# Design review: an antibody Fv against a Pseudoalteromonas ATPase domain protein

The target was a histidine kinase/HSP90-like ATPase domain-containing protein from Pseudoalteromonas, and the sequence used may represent a single domain. The site spanned a helix, a loop carrying acidic residues and an adjoining strand with exposed backbone groups.

Target sequence: MSLFHSPFLTRPHFLYWLIQSQLKALSYLIAERDIQMSFDLSRYQVWLPSATAKIVIGNLIRNAMQHTFCGTIEIHQHQDLITIKKTESIDNLAPQIDTLGYGLGLKLVEQLCQQLNWQCHIEFVKGGCCASVYLCKH

Starting Fv: VH: EVKLQESGPGLVAPSQSLSITCTVSGFSLTRYYVNWVRQPPGKGLEWLGMIRRGGGTSYNSALKSRLSISKDNSKSQVFLKMNSLQTDDTARYYCARETNVGVVLIMDYWGQGTSVTVSS VL: DIELTQSPASLAVSLGQRATISCRASKSNSKSITLNLFWYQQKPGQPPKLLIYLESYHNSGVPDRFWGSGSGTDFTLNIHPVEEEDAATYYCQHSYGFRWTFGAGTKLEIK

A model of the two together, with the target as the first chain:
Amino acid sequence: MSLFHSPFLTRPHFLYWLIQSQLKALSYLIAERDIQMSFDLSRYQVWLPSATAKIVIGNLIRNAMQHTFCGTIEIHQHQDLITIKKTESIDNLAPQIDTLGYGLGLKLVEQLCQQLNWQCHIEFVKGGCCASVYLCKH
Amino acid sequence: EVKLQESGPGLVAPSQSLSITCTVSGFSLTRYYVNWVRQPPGKGLEWLGMIRRGGGTSYNSALKSRLSISKDNSKSQVFLKMNSLQTDDTARYYCARETNVGVVLIMDYWGQGTSVTVSS
Amino acid sequence: DIELTQSPASLAVSLGQRATISCRASKSNSKSITLNLFWYQQKPGQPPKLLIYLESYHNSGVPDRFWGSGSGTDFTLNIHPVEEEDAATYYCQHSYGFRWTFGAGTKLEIK
């Protein structure tokens, strides 16, 4: 069955609602830590399986929260593109970056994106990492 | 009951230093951030800086060279120091608690503020 | 560094009518600050009180007649219907990187 003809895609979804739902569910991960979330979300309706989208978005957010020591997590959503950028704030304390655990947490996301023909890109940047997913076919 | 109370000198001469203490009760400085905000008479709010749970600080970039924020967790006190005062530093100085609501940090409780006048 | 421009500087509105207060972010490379935008109310002689966080969420005890909205770099606080107790100065606020920025404020008066 094609994901584009699934009966579970009969209603449009605002991506920011899915993102917010996962942030609420995962907020306990940062409650006692020095992590500031920043958001750049837009109102954009998509046709996609909401359960799978929540799993992809949830894993992106969880992975960023679990593997940021002290710093910021930026969530950018423009149309069907979601970008999560994590940046460590402690410069003169060379914090241990858990790149192995971060990469393993993204493996499920990559596998799901391949099955859905969604593009996934991971880029290591100065002091952090940037993960992007297009949540529609290209 | 969450409470924040600012205590400062009231009147300070130009070129001197300002020291203000924020005494908190009903919460622990090991679990909450504290911000400093000032408001000149008849004017708007200006964020000065903050101190995080672990003691790290962030400052307003225009004022950073003159500001220092510290705390004593055991005394439940947060300190603001500002050097090289000028008359335009005359303002009401507030401390405000910052905490998570979900994943968002907000300033949820404010002190009443303390008035500081910089005058000869 | 994001600058916030509030308009108007002051506003006079009749009881029961709608007040609309605008906040504009000046950085052109930021498309939206919707979830990082906050609205405060300050009455004379009182500290500020948080009304709206993340563009549209109410802080505890805030009446439904207050609501926020936004598009791109433009955000609004709406009050409808306006009541006598709403006479105050309203500030927008943005946060990023453990830094905070306030708008200059909009004074609301009741005609």

Residues are numbered sequentially along each chain, without an antibody numbering scheme, and binder residues are marked VH or VL. Every structure and outcome here came from computational prediction, and none was measured in a laboratory. Each trial was compared with the parent sequence, meaning the best design at that point.

## Trial 1: VL Y57W

Predicted affinity was essentially unchanged by VL Y57W, and the parent sequence was retained. In CDR-L2, VL Tyr57 had formed a hydrogen bond with target Gln20, whereas tryptophan made no consistent contact with the target. Losing that bond at no evident cost suggested that it contributed little.

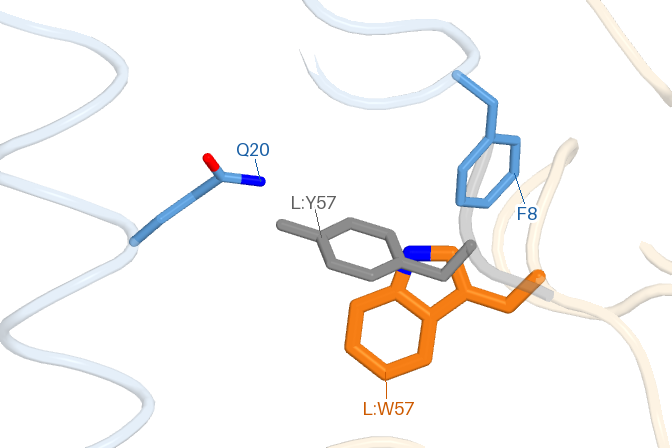
VL Y57W is shown with the old side chain in gray, the new one in orange, and target Phe8 and Gln20 in blue. These views use one predicted model apiece and draw its polar contacts as dashes; the text follows the consensus of the predictions, so the two can differ.

## Trial 2: VL Y57P, G97P and R99L

Combining VL Y57P, G97P and R99L made predicted affinity fall sharply. In the parent sequence, VL Tyr57 bonded to target Gln20, while in CDR-L3 the backbone of VL Gly97 hydrogen-bonded to target Gln36 and VL Arg99 grazed the same residue.

The variant could not be placed reliably on the target. Proline restricts the backbone and lacks an amide hydrogen, so it may have distorted CDR-L3, although its effect was not isolated.

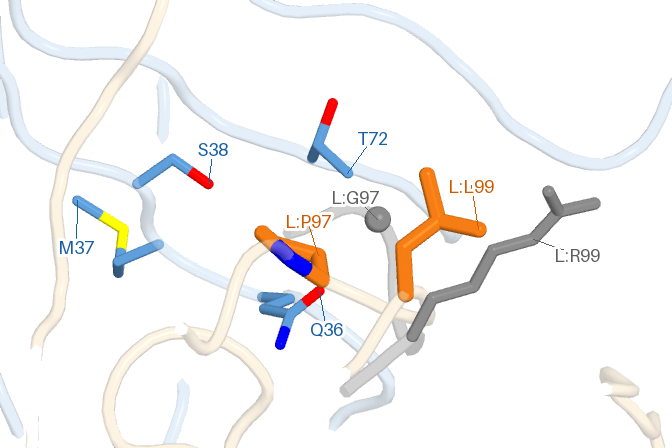
VL G97P and R99L are laid onto the parent pose beside target Gln36, Met37, Ser38 and Thr72.

## Trial 3: VH Y33S with VL T34D and E55M

A large decrease in predicted affinity followed VH Y33S with VL T34D and E55M. VH Tyr33 had rested against target Asp34 and hydrogen-bonded to it, and VL Thr34 had bonded to the backbone of target Leu41. VL Glu55 had no stable partner on the target.

No dependable complex emerged. Serine may have been too short to replace tyrosine, and the new aspartate may have been unwelcome near target Asp40, but these possibilities could not be separated.

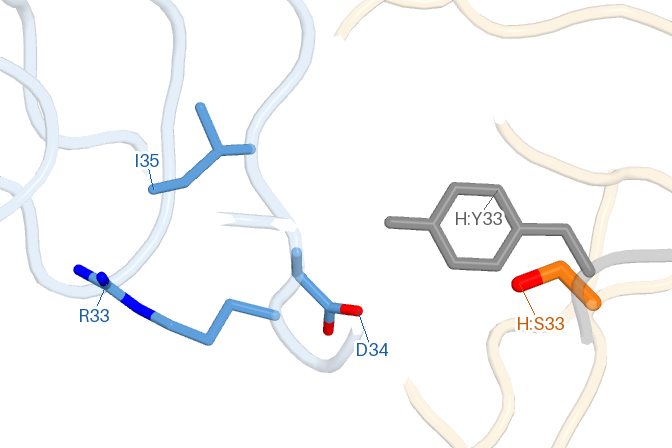
VH Y33S is overlaid on the parent pose with target Arg33, Asp34 and Ile35.

## Trial 4: VH Y33N, R53I and V103L

Predicted affinity fell steeply with VH Y33N, R53I and V103L. Alongside VH Tyr33, VH Arg53 had engaged the acidic loop, forming a salt bridge to target Asp34, bonding to the backbone of Arg33 and lying against Glu32. VH Val103 had occupied a largely hydrophobic patch formed by target Leu23, Ser27, Ile30, Met37 and Phe39.

The variant's binding geometry was unresolved. Isoleucine removed a complementary charge and leucine might have crowded the patch, but no single substitution could be blamed.

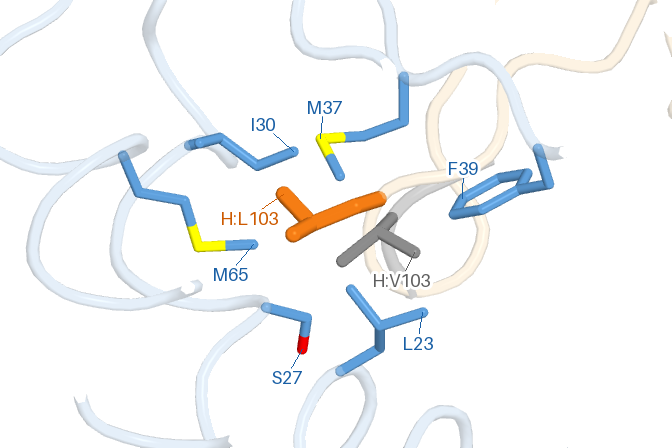
VH V103L is laid onto the parent pose among target Leu23, Ser27, Ile30, Met37, Phe39 and Met65.

## Trial 5: VH N100F and G102Q with VL F98L

VH N100F and G102Q together with VL F98L greatly decreased predicted affinity. In CDR-H3, VH Asn100 had only brushed target Ile30 and Ala31, as VH Gly102 had brushed target Ser27. VL Phe98 was more deeply involved, lying against target Asp34, Ile35, Gln36 and Gly71 and bonding through its backbone to Gln36.

Without a trustworthy model of the complex, the effect of added bulk in CDR-H3 could not be distinguished from loss of the VL aromatic ring.

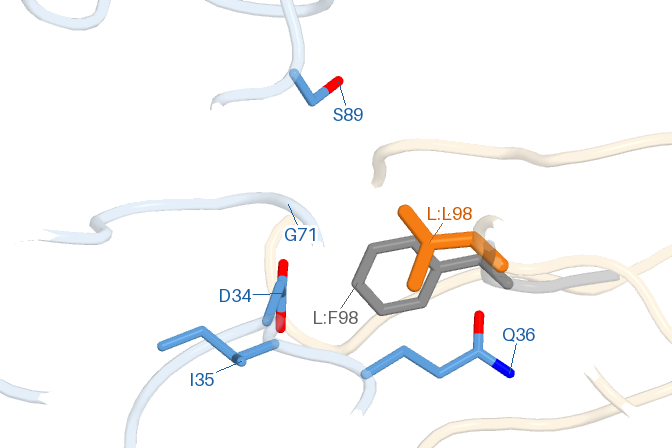
VL F98L appears with target Asp34, Ile35, Gln36, Gly71 and Ser89.

## Trial 6: VL F98L

On its own, VL F98L also produced a large fall in predicted affinity, and the Fv had no well-defined position on the target. Leucine preserved hydrophobic character, so the broad, flat ring of phenylalanine probably mattered for covering the surface around target Ile35 and Gly71. This substitution could have sufficed to explain the previous trial, leaving the VH substitutions there unjudged.

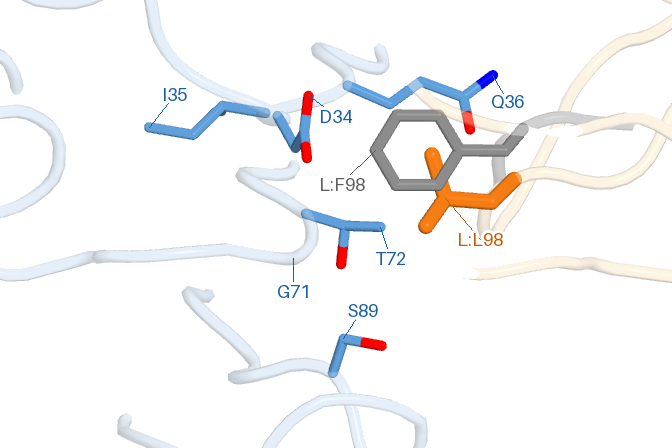
VL F98L is shown against target Asp34, Ile35, Gln36, Gly71, Thr72 and Ser89.

## Trial 7: VH R53A and V103K with VL S32Y

With VH R53A and V103K plus VL S32Y, predicted affinity decreased severely. Alanine could not preserve the salt bridge to target Asp34, and lysine brought a charge to the position facing the hydrophobic patch. VL Ser32 had made only glancing contact with target Asp40. Either VH substitution was a plausible cause, but the modelled complex was too uncertain to show new contacts.

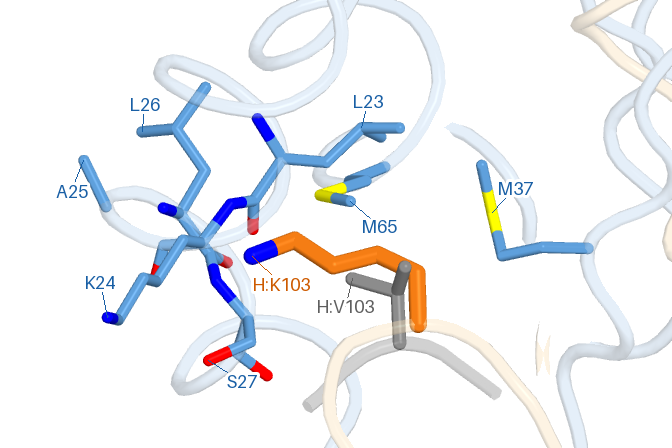
VH V103K is superimposed on the parent pose near target Leu23, Lys24, Ser27, Met37 and Met65.

## Trial 8: VH Y33N and R52K with VL S32L

Predicted affinity fell when VH Y33N and R52K were combined with VL S32L. VH Asn33 kept a hydrogen bond to target Asp34 but lost the packing supplied by tyrosine, while VH Lys52 lay against that aspartate as arginine had. VL Leu32 gained contact with target Ser38, Glu74 and His76, and VH Arg53 added a bond to the backbone of target Glu32.

The contacts did not readily explain the decrease, though loss of the tyrosine ring may have outweighed the gains.

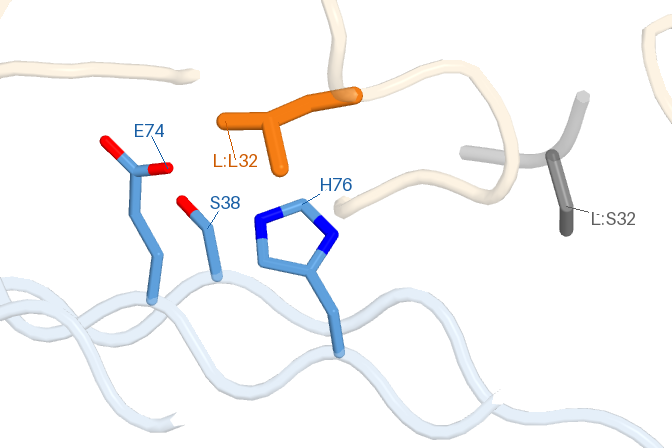
VL S32L is shown with target Ser38, Glu74 and His76, with the parent binder laid onto the new pose.

## Trial 9: VH R53I

The single substitution VH R53I caused a steep decrease in predicted affinity and left no credible bound arrangement. Isoleucine could supply neither the salt bridge to target Asp34 nor the side-chain hydrogen bond to the backbone of target Arg33. This CDR-H2 position appeared to need the reach, charge and hydrogen-bond donors of arginine.

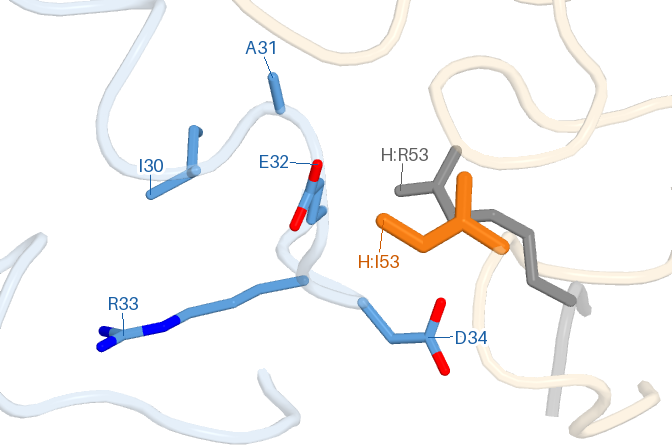
VH R53I appears beside target Ile30, Ala31, Glu32, Arg33 and Asp34.

## Trial 10: VL N36K

VL N36K made predicted affinity fall far below that of the parent sequence. In CDR-L1, VL Asn36 had sat against target Ser38 and hydrogen-bonded to the backbone of Phe39. A short, neutral amide suits the backbone groups of an exposed strand. The longer, charged lysine probably could not fit the same space, although its placement remained uncertain.

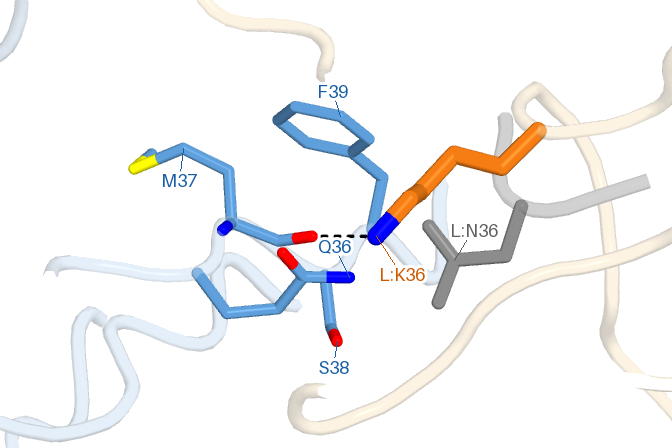
VL N36K is drawn with target Gln36, Met37, Ser38 and Phe39.

## Trial 11: VH Y33N and R53Y with VL N36L

The combination of VH Y33N, VH R53Y and VL N36L sharply decreased predicted affinity. It removed the charge that paired with target Asp34, the VH Tyr33 ring beside that residue, and the amide facing the backbone of target Phe39. No convincing complex was obtained, possibly because contacts with the loop and strand were disturbed together. The starting design remained the parent sequence.

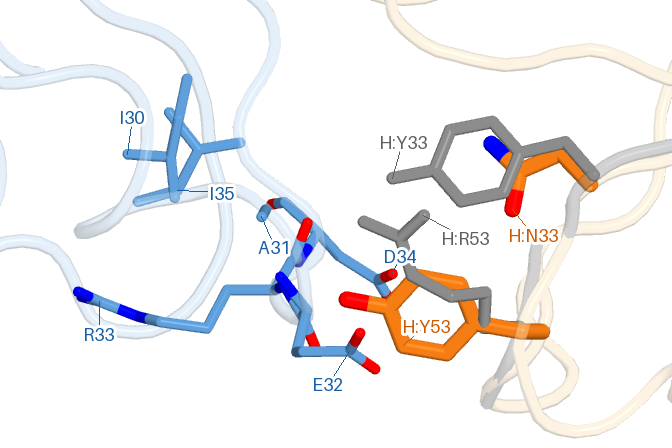
VH R53Y and Y33N are laid onto the parent pose alongside target residues Ile30 through Ile35.

## Trial 12: VL L35M

Predicted affinity rose with VL L35M. Like leucine, methionine nestled against target Phe39 and Leu41, but its backbone also formed a hydrogen bond with the backbone of Phe39. Neighbouring VL Thr34 gained contact with target Ser38.

The flexible, unbranched side chain may have let CDR-L1 settle closer to the strand while preserving hydrophobic contact. This variant became the parent sequence.

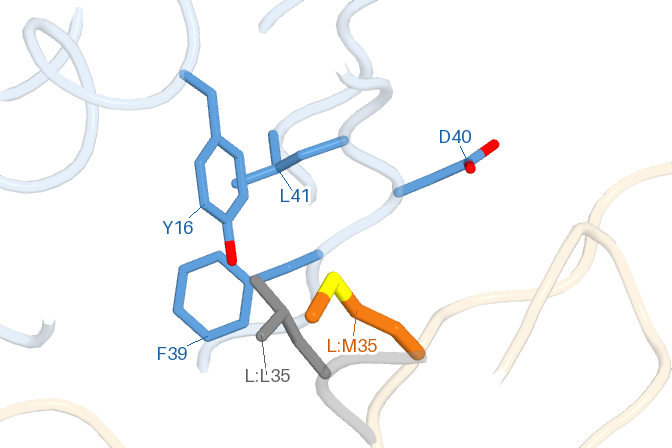
VL L35M is shown with target Tyr16, Phe39, Asp40 and Leu41, with the earlier binder laid onto the new pose.

## Trial 13: VH R53L

Introducing VH R53L led to a large fall in predicted affinity. In the updated parent sequence, VH Arg53 bonded to the backbone of target Ala31 and Arg33, lay against Glu32 and formed its salt bridge with Asp34. The leucine variant could not be positioned with confidence. As with isoleucine, a hydrocarbon side chain seemed a poor match for this polar loop.

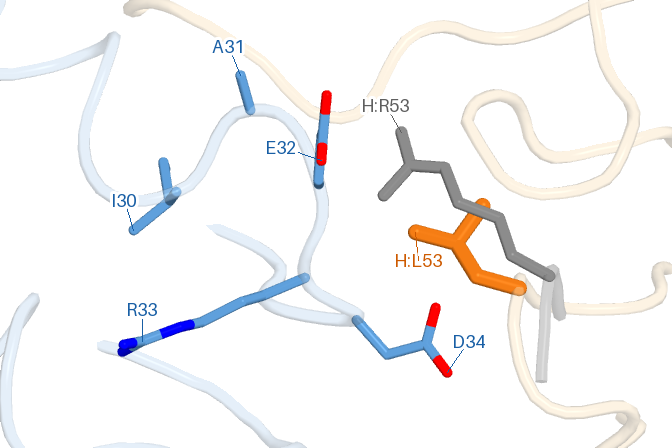
VH R53L is displayed with target Ile30, Ala31, Glu32, Arg33 and Asp34.

## Trial 14: VH G54T, N100R and G102E

Together, VH G54T, N100R and G102E increased predicted affinity. Each replaced a residue that had only skimmed the target. VH Thr54 now packed against target Asp34 and hydrogen-bonded to it. VH Arg100 lay along target Ile30 and bonded to the backbone of Ile30, Arg33 and Ile35. VH Glu102 met target Lys24, though no salt bridge was seen, and VL Phe98 gained contact with target Thr72.

Arginine can donate hydrogen bonds to several carbonyls at once, which plausibly suited the turn from helix to strand. No substitution was tested alone, so the gain belonged to the set, and all were carried forward.

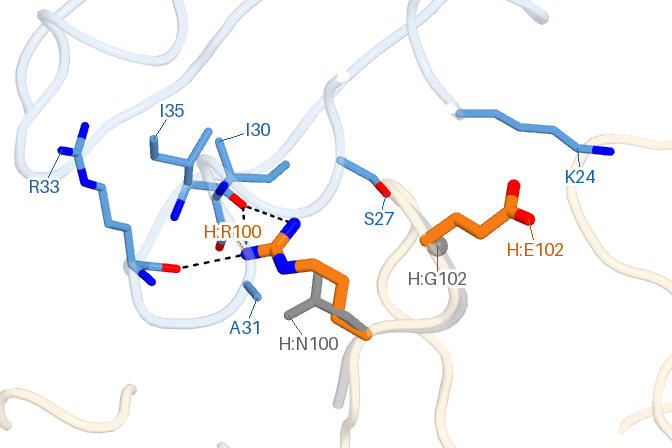
VH N100R and G102E appear with target Lys24, Ser27, Ile30, Ala31, Arg33 and Ile35.

## Trial 15: VH R53Y with VL G97S and F98L

Predicted affinity decreased greatly with VH R53Y plus VL G97S and F98L. VH Tyr53 touched target Arg33 and Asp34 without arginine's salt bridge or hydrogen bonds. VL Ser97 and Leu98 both lost their backbone bonds to target Gln36, and leucine retained packing only with target Gln36 and Thr72.

The Fv shifted, separating VL Met35 from target Phe39 and VL Thr34 from target Ser38. A salt bridge from VH Arg52 to target Asp34 and contact between VH Arg100 and target Ala31 appeared but did not compensate. The result agreed with earlier losses at VH position 53 and VL position 98, while the role of VL G97S remained unknown.

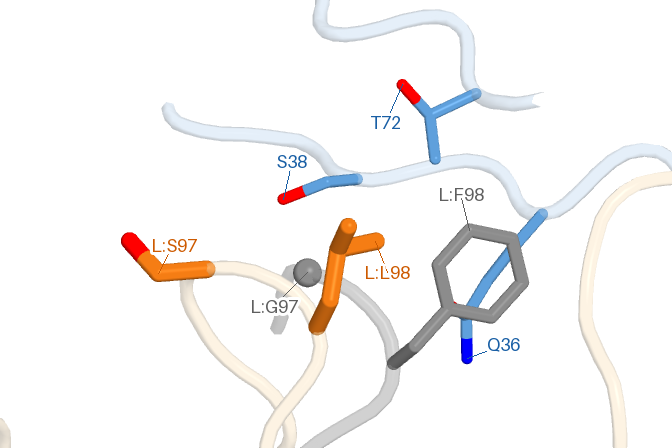
VL F98L and G97S are shown with target Gln36, Ser38 and Thr72, with the parent binder laid onto the new pose.

## The design with VL L35M and VH G54T, N100R and G102E

The best design came from trial 14 and included VL L35M from trial 12. Its predicted affinity was far above that of the starting Fv, and confidence in the modelled interface was moderate.

Final Fv: VH: EVKLQESGPGLVAPSQSLSITCTVSGFSLTRYYVNWVRQPPGKGLEWLGMIRRTGGTSYNSALKSRLSISKDNSKSQVFLKMNSLQTDDTARYYCARETRVEVVLIMDYWGQGTSVTVSS VL: DIELTQSPASLAVSLGQRATISCRASKSNSKSITMNLFWYQQKPGQPPKLLIYLESYHNSGVPDRFWGSGSGTDFTLNIHPVEEEDAATYYCQHSYGFRWTFGAGTKLEIK

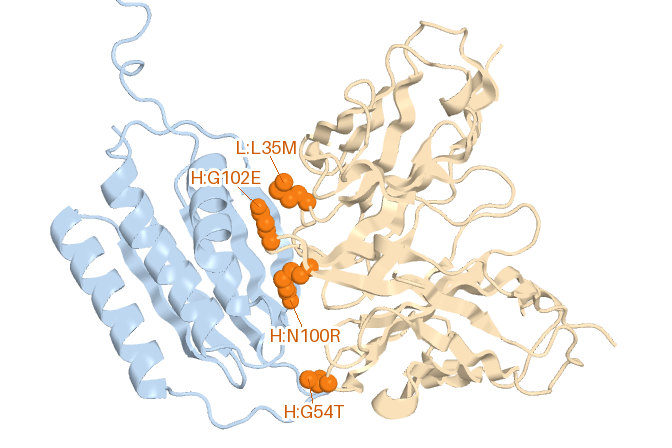
The whole final complex is shown with the target in pale blue, the binder in pale orange and the side chains that differ from the start as orange spheres.

## What the predictions favored

At the target's acidic loop, the predictions favored positive charge and hydrogen-bond donors. VH Arg53 had the clearest support, and it surrounded target Asp34 together with VH Tyr33, Arg52 and Thr54. VH Thr54, Arg100 and Glu102 were favored as a group, with arginine reaching the target backbone.

Along the strand, they favored an aromatic ring at VL Phe98, a flexible hydrophobic side chain at VL Met35 and a small amide at VL Asn36. Keeping VH Val103 in the hydrophobic patch and VL Gly97 beside target Gln36 also appeared prudent, although neither was changed alone. VL Tyr57 tolerated tryptophan.

The clearest changes to avoid were aliphatic replacements for VH Arg53, leucine in place of VL Phe98 and lysine in place of VL Asn36. Prolines in the VL loops and a charge at VH position 103 were suspect on weaker evidence. Predicted affinity rose when the main contacts were preserved and nearby residues added hydrogen bonds, especially to the target's exposed backbone.